Editing a nanobody against a RiboL-PSP-HEPN domain protein

The target is a RiboL-PSP-HEPN domain-containing protein from the Bacteroidota/Chlorobiota group: MKNKEALDSIESCVDELQRIFHLIEGFGHTSPIVPFLTNYAIVKSCGTVEFCFKTIISDIHSEQSPQIVNYVDSTIRNSSMNPSLDNICKTLKKFDTSWNDIFKDKLKAHEDTQRIKSSLDSLNTARNTFAHGQTPPSSFENIRTYFKDTVEVLKILDDVVGS

The starting nanobody, numbered sequentially along the chain: QVQLVESGGGLVQAGGSLRLSCGASGTDFSILAMGWYRQASGKQRELVASIVLNILKYYADSVKGRFTISRDNAKNTVYLQMNSLKPEDTAVYYCKAAPLYRGEVNFYWGQGTQVTVSS

The two are predicted to dock like this:
């Protein structure tokens, strides 16, 4: 991964999820704190993916005019948007239709394409369920798997825009 | 090895307040969780409040709005401010800490401090 800020954020989230894993092992899987920690993991993981996708796309414009940088910052970097596959594709299309085509092709060519796409959708669904005041059905181990798979999507994105 | 020292227990009338403290001592380590459990006579030990990952505060439903957990990271000390105490809060209160050392998390218990709330 070429984008350093995205890589650092991913590594930080991996470390946080590992710490939560150890806490859950120590508290016990039936502890009332486990759902609390799982919800935190959902928010941290989905927030990390959102930050990474926005940062990866925004950073390639950092050396443009101040007016272009301000436009990219206000519409992408500092925006609030779910890191869904649809939003990633729509954001890529705003800059270059060929980027979106290449991204979709590379995603389709990934040997685990169905799993990583499903994991990204599941992570977003869990975040949306929590944000609406409901208890997401996802286990902590599901969230770890979803985040790991979603990092594969971010690697493809970084490769497409950083070429 | 972590040693936990609790203080602040005692006898108080219903509606009163107490402040518990628990200091963790030992070699340098990262403490991922600090908190309080309580055990009333004849009952199982229950989680009352915890600070997890230095930022997340958990409270049992029975104490929400009355108890406040806080932590002094420099001293590795956790506090439990207990307000509007009820006779049902009578229990032995135990400090628990979860240090992370070399990729492992172990849980340590204090000896407990008695809290008695009279009617």
């Amino acid at each position: 991964m070429k984008n350093k800020e995205a890589l650092d954020s991913i590594e930080s989230c991996v470390d946080e999820l590992q710490r939560i894993f150890h806490l859950i092992e120590g508290f016990g899987h039936t502890s009332p704190i486990v759902p609390f920690l799982t919800n935190y993991a959902i928010v941290k993981s989905c927030g990390t993916v959102e930050f990474c996708f926005k940062t990866i796309i925004s950073d390639i414009h950092s050396e443009q005019s101040p007016q272009i940088v301000n436009y990219v910052d206000s519409t992408i970097r500092n925006s609030s948007m779910n890191p869904s596959l649809d939003n990633i594709c729509k954001t890529l299309k705003k800059f270059d239709t060929s980027w979106n085509d290449i991204f979709k092709d590379k995603l389709k060519a990934h040997e685990d394409t169905q799993r990583i796409k499903s994991s990204l959708d599941s992570l977003n669904t869990a975040r949306n369920t929590f944000a609406h005041g409901q208890t997401p059905p996802s286990s902590f181990e599901n969230i770890r798997t979803y985040f790991k798979d979603t990092v594969e999507v971010l690697k493809i994105l970084d490769d497409v825009v950083g070429s | 090895q972590v040693q936990l020292v609790e203080s602040g227990g005692g006898l108080v009338q219903a509606g009163g307040s107490l402040r518990l403290s628990c200091g963790a001592s030992g070699t340098d380590f990262s403490i991922l969780a600090m908190g309080w459990y309580r055990q009333a006579s004849g009952k199982q030990r229950e989680l009352v409040a915890s600070i997890v990952l230095n930022i997340l505060k958990y409270y049992a439903d029975s104490v929400k709005g009355r108890f406040t957990i806080s932590r002094d990271n420099a001293k590795n000390t956790v506090y439990l401010q207990m307000n509007s105490l009820k006779p049902e809060d009578t229990a032995v209160y135990y400090c628990k800490a979860a240090p992370l050392y070399r990729g492992e998390v172990n849980f340590y218990w204090g000896q407990g401090t008695q809290v008695t709330v009279s009617s």

Every structure and binding outcome here comes from computation rather than measurement.

Problem. The binder's Val105, in CDR3, rests against target His22. What does Val105 to Gln do to predicted affinity?

Solution. It reduces it sharply, and no reliable binding mode emerges. A compact nonpolar group may suit the histidine ring better than a flexible amide.

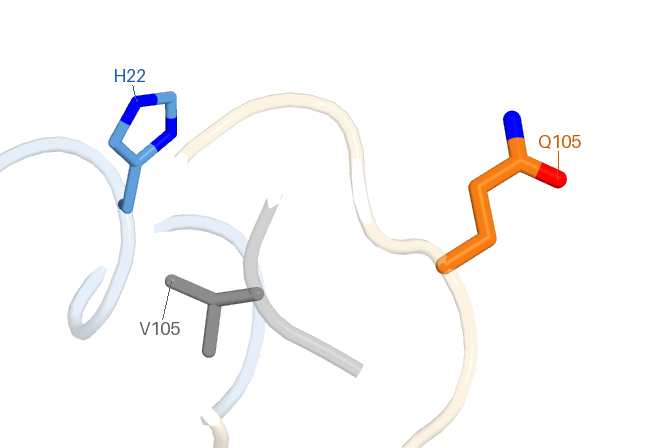
Val105 to Gln overlaid on the earlier pose near His22, with the old side chain gray, the new one orange and target residues blue. These views use one predicted model apiece and draw its polar contacts as dashes; only those that persist from model to model count as bonds in the text.

Problem. Gly103, in CDR3, grazes target His22. Would swapping the working design for the Gly103 to Leu variant improve predicted binding?

Solution. No, it is a large setback, with no dependable placement. The loop may need glycine's flexibility or lack room for a side chain.

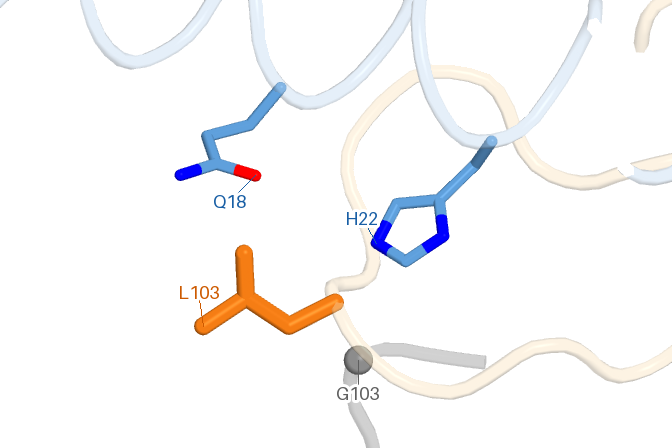
Gly103 to Leu, with target Gln18 and His22.

Problem. Ala33, in CDR1, contacts target Phe27. How does Ala33 to Tyr change predicted affinity?

Solution. It lowers it. Tyrosine still meets Phe27, but binder Leu53 gains target Arg19 and loses Tyr40, suggesting that the bulky ring shifts the fit.

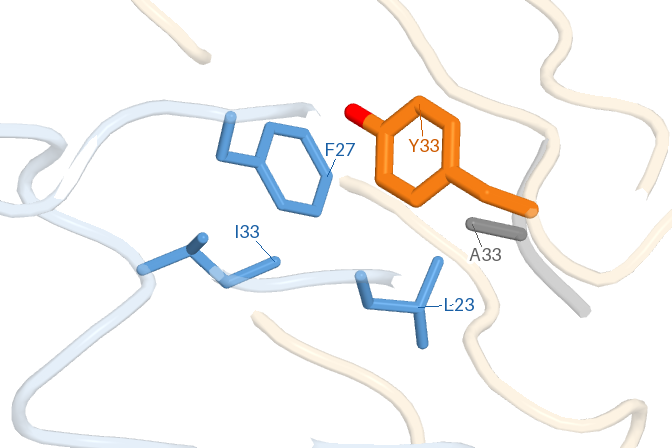
Ala33 to Tyr, with target Leu23, Phe27 and Ile33.

Problem. Leu100, in CDR3, only brushes target Arg19. What does Leu100 to Asp do to predicted affinity?

Solution. It leaves it about the same, and the edit is not kept. Aspartate could in principle pair with arginine, but the contact stays marginal.

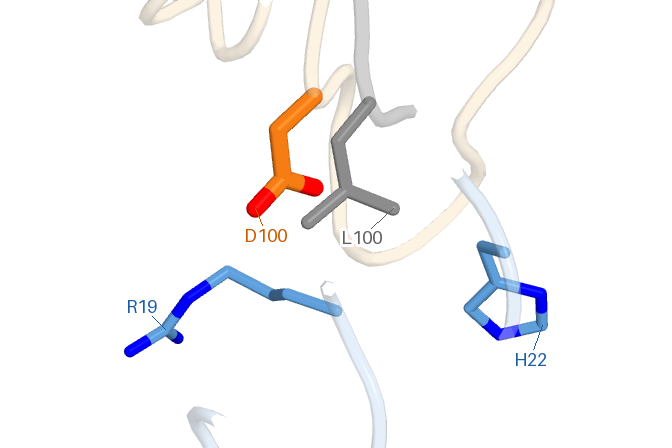
Leu100 to Asp, with target Arg19 and His22.

Problem. Ser50, in CDR2, lightly touches target Phe27 and Ile33. Would the Ser50 to Tyr variant improve predicted binding?

Solution. Yes, it is an improvement and becomes the working design. Tyrosine lies against both residues, while binder Ala33 loses Phe27. The ring probably covers nonpolar surface that serine could scarcely reach.

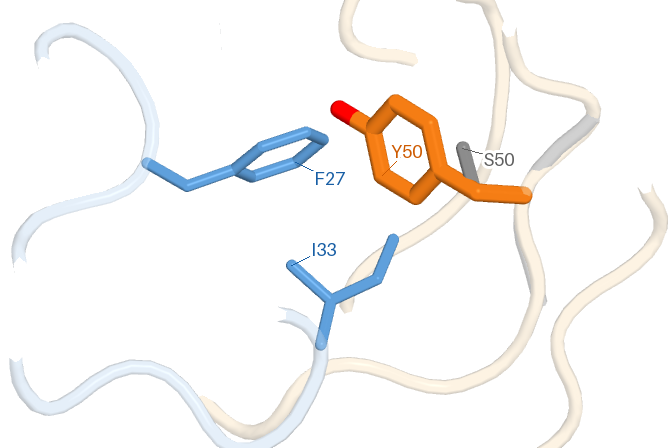
Ser50 to Tyr, with target Phe27 and Ile33.

Problem. Leu53, in CDR2, sits among target Glu16, Ile20, Leu23 and Tyr40. How does Leu53 to His change predicted affinity?

Solution. It lowers it greatly, leaving the binder's position uncertain. A polar ring is probably a poor match for this largely hydrophobic patch.

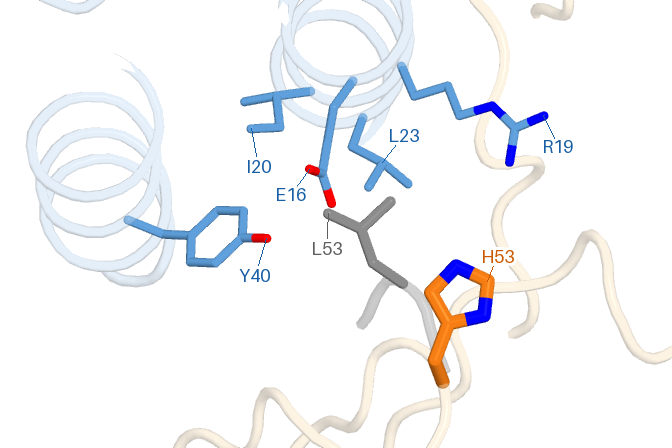
Leu53 to His overlaid on the earlier pose, with target Glu16, Arg19, Ile20, Leu23 and Tyr40.

Problem. Leu32, in CDR1, leans on target Arg19 and Leu23. What does Leu32 to Phe do to predicted affinity?

Solution. It reduces it sharply, and no convincing complex forms. Phenylalanine is also hydrophobic, so size or shape is the likely difficulty.

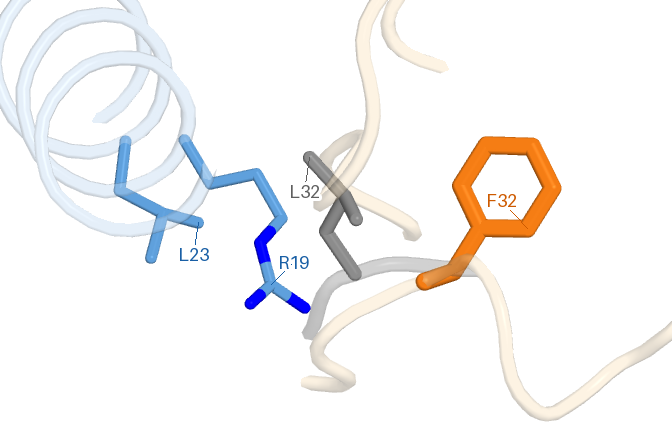
Leu32 to Phe, with target Arg19 and Leu23.

Problem. Leu56, in CDR2, contacts target Phe36 and Tyr40. Would the Leu56 to Val variant improve predicted binding?

Solution. No, it is a setback. Valine keeps both partners, and binder Val52, Ile55 and Phe107 gain target Phe27, Tyr40 and Leu23, respectively. These contacts do not explain the loss, though the shorter side chain may fit less snugly.

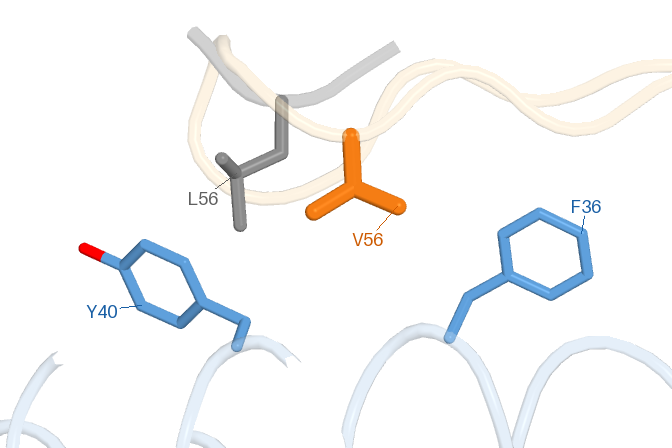
Leu56 to Val, with target Phe36 and Tyr40.

Problem. Tyr58, in CDR2, covers target Pro32, Ile33 and Phe36. How does Tyr58 to Ser change predicted affinity?

Solution. It lowers it greatly, with no trustworthy binding mode. Serine retains a hydroxyl but lacks the ring that presumably shields this nonpolar surface.

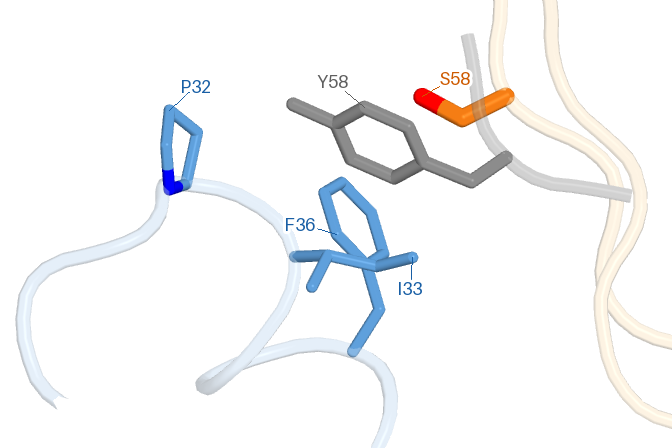
Tyr58 to Ser, with target Pro32, Ile33 and Phe36.

Problem. Binder Leu53 contacts target Glu16, Ile20, Leu23 and Tyr40. What does Leu53 to Asp do to predicted affinity?

Solution. It reduces it sharply, and the placement becomes unreliable. As with histidine, lost hydrophobic contact is the likely cause, and a negative charge near Glu16 may add to the cost.

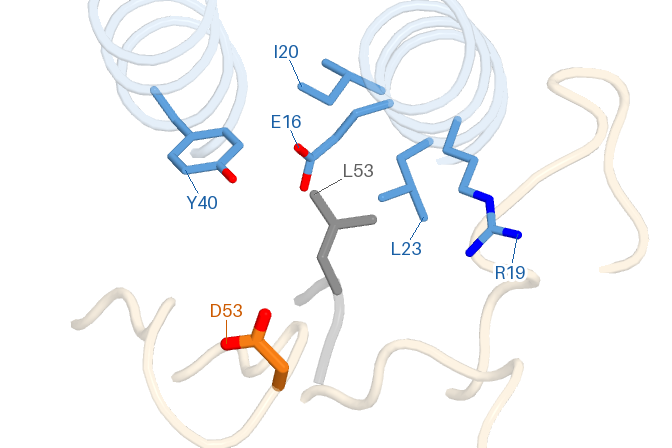
Leu53 to Asp overlaid on the earlier pose, with target Glu16, Arg19, Ile20, Leu23 and Tyr40.

Problem. Binder Leu32 rests on target Arg19 and Leu23. Would the Leu32 to Arg variant improve predicted binding?

Solution. No, it is a large setback, without a settled binding mode. Arginine, like phenylalanine, may be too big, and it would also bring positive charge near Arg19.

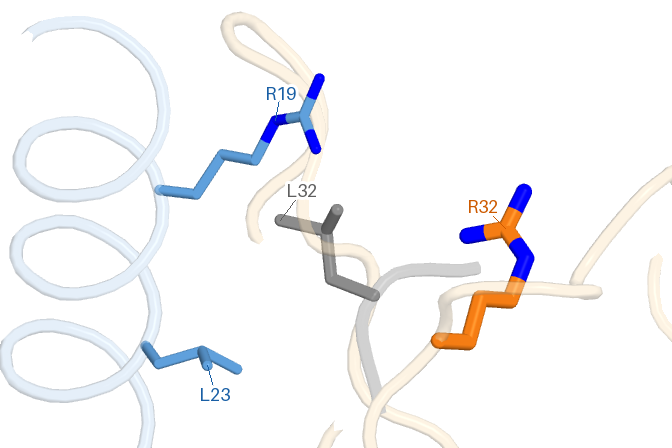
Leu32 to Arg, with target Arg19 and Leu23.

Problem. Lys57, in CDR2, just skims target Phe36. How does Lys57 to Met change predicted affinity?

Solution. It lowers it greatly, and no dependable complex emerges. So faint a contact does not account for the result.

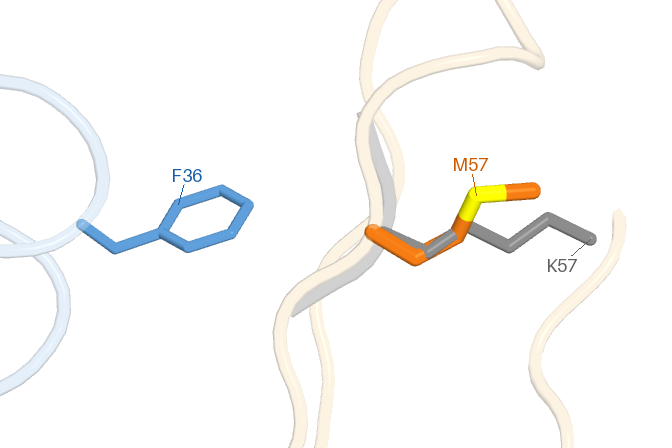
Lys57 to Met overlaid on the earlier pose, with target Phe36.

Problem. Ile55, in CDR2, has no consistent contact with the target. What does Ile55 to Phe do to predicted affinity?

Solution. It raises it, and this variant, which retains Tyr50, becomes the working design. Phenylalanine reaches target Tyr40, although binder Tyr50 loses Ile33. The new contact between aromatic rings probably outweighs that loss.

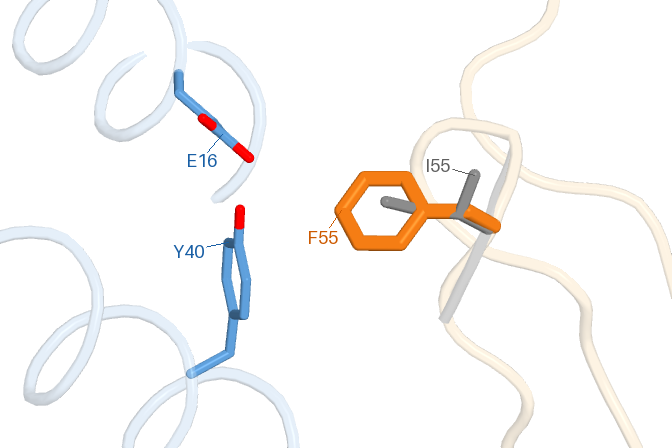
Ile55 to Phe, with target Glu16 and Tyr40.

Problem. Binder Tyr58 lies across target Pro32, Ile33 and Phe36. Would the Tyr58 to Asp variant improve predicted binding?

Solution. No, it is a large setback, and the binder cannot be placed with confidence. Together with the serine result, this suggests that a small polar group cannot replace the ring.

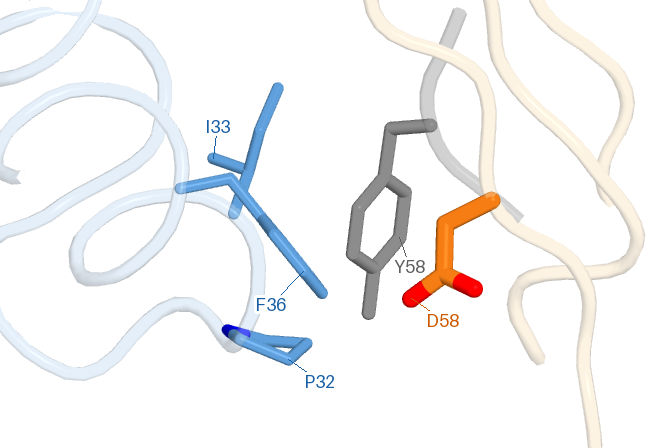
Tyr58 to Asp, with target Pro32, Ile33 and Phe36.

Problem. Binder Leu32 sits against target Arg19 and Leu23. How does Leu32 to Tyr change predicted affinity?

Solution. It lowers it greatly. Tyr32 holds no lasting contact with the target. Binder Tyr50 regains target Ile33 and binder Tyr101 meets Arg19, but binder Leu47 loses Phe27 and Val105 loses His22. Every replacement tried here is larger than leucine, which points to limited room.

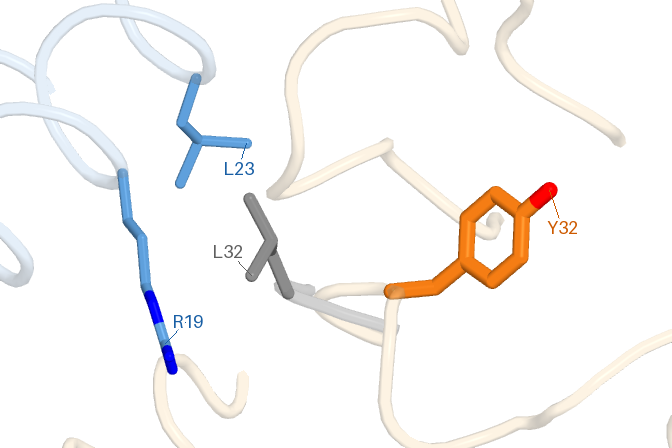
Leu32 to Tyr, with target Arg19 and Leu23.

Problem. Binder Leu53 nestles among target Glu16, Ile20, Leu23 and Tyr40. What does Leu53 to Asn do to predicted affinity?

Solution. It reduces it sharply, leaving no credible placement. Asparagine is neutral and near leucine in size, so polarity seems to be the difficulty it shares with histidine and aspartate.

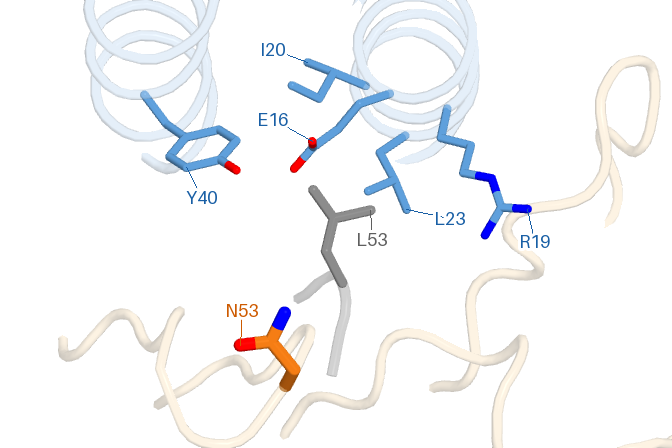
Leu53 to Asn overlaid on the earlier pose, with target Glu16, Arg19, Ile20, Leu23 and Tyr40.

Problem. Phe55, in CDR2, contacts target Tyr40. Would the Phe55 to Trp variant improve predicted binding?

Solution. No, it is a large setback. Tryptophan still meets Tyr40, but binder Leu53 loses target Glu16 and Ile20, and binder Leu47 loses Phe27. The larger ring system probably displaces its neighbors.

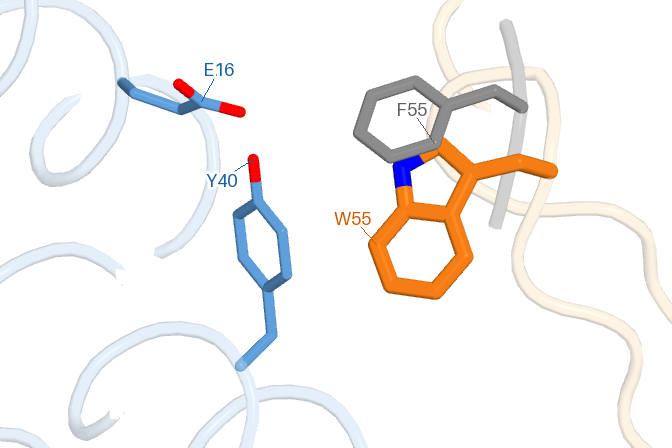
Phe55 to Trp, with target Glu16 and Tyr40.

The best design carries Ser50 to Tyr and Ile55 to Phe. It is predicted to bind far better than the start, with a confidently modelled interface: QVQLVESGGGLVQAGGSLRLSCGASGTDFSILAMGWYRQASGKQRELVAYIVLNFLKYYADSVKGRFTISRDNAKNTVYLQMNSLKPEDTAVYYCKAAPLYRGEVNFYWGQGTQVTVSS

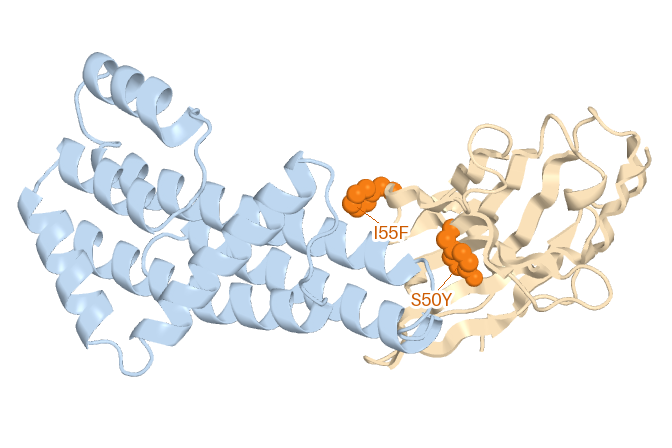
The final complex, with the target pale blue, the binder pale orange and side chains that differ from the start as orange spheres.

Against this largely helical surface, the predictions favor closely fitted hydrophobic side chains, especially in CDR2. They favor binder Tyr50 against target Phe27, Phe55 against Tyr40, and Tyr58 over Pro32, Ile33 and Phe36. Leucine is preferred at binder position 53 among target Glu16, Ile20, Leu23 and Tyr40, at 56 against Phe36 and Tyr40, and at 32 beside Arg19 and Leu23. Binder Val105 suits target His22. Binder Leu47 (on target Phe27), Val52 (on Leu37) and Phe107 (on Leu23, Gly26 and Phe27) complete the interface, though alternatives are untested.

The predictions disfavor polar replacements at binder positions 53 and 105, small polar ones at 58, a shorter side chain at 56, added bulk at 32, 33 and 103, and tryptophan at 55. They also favor keeping Lys57, although it scarcely meets the target.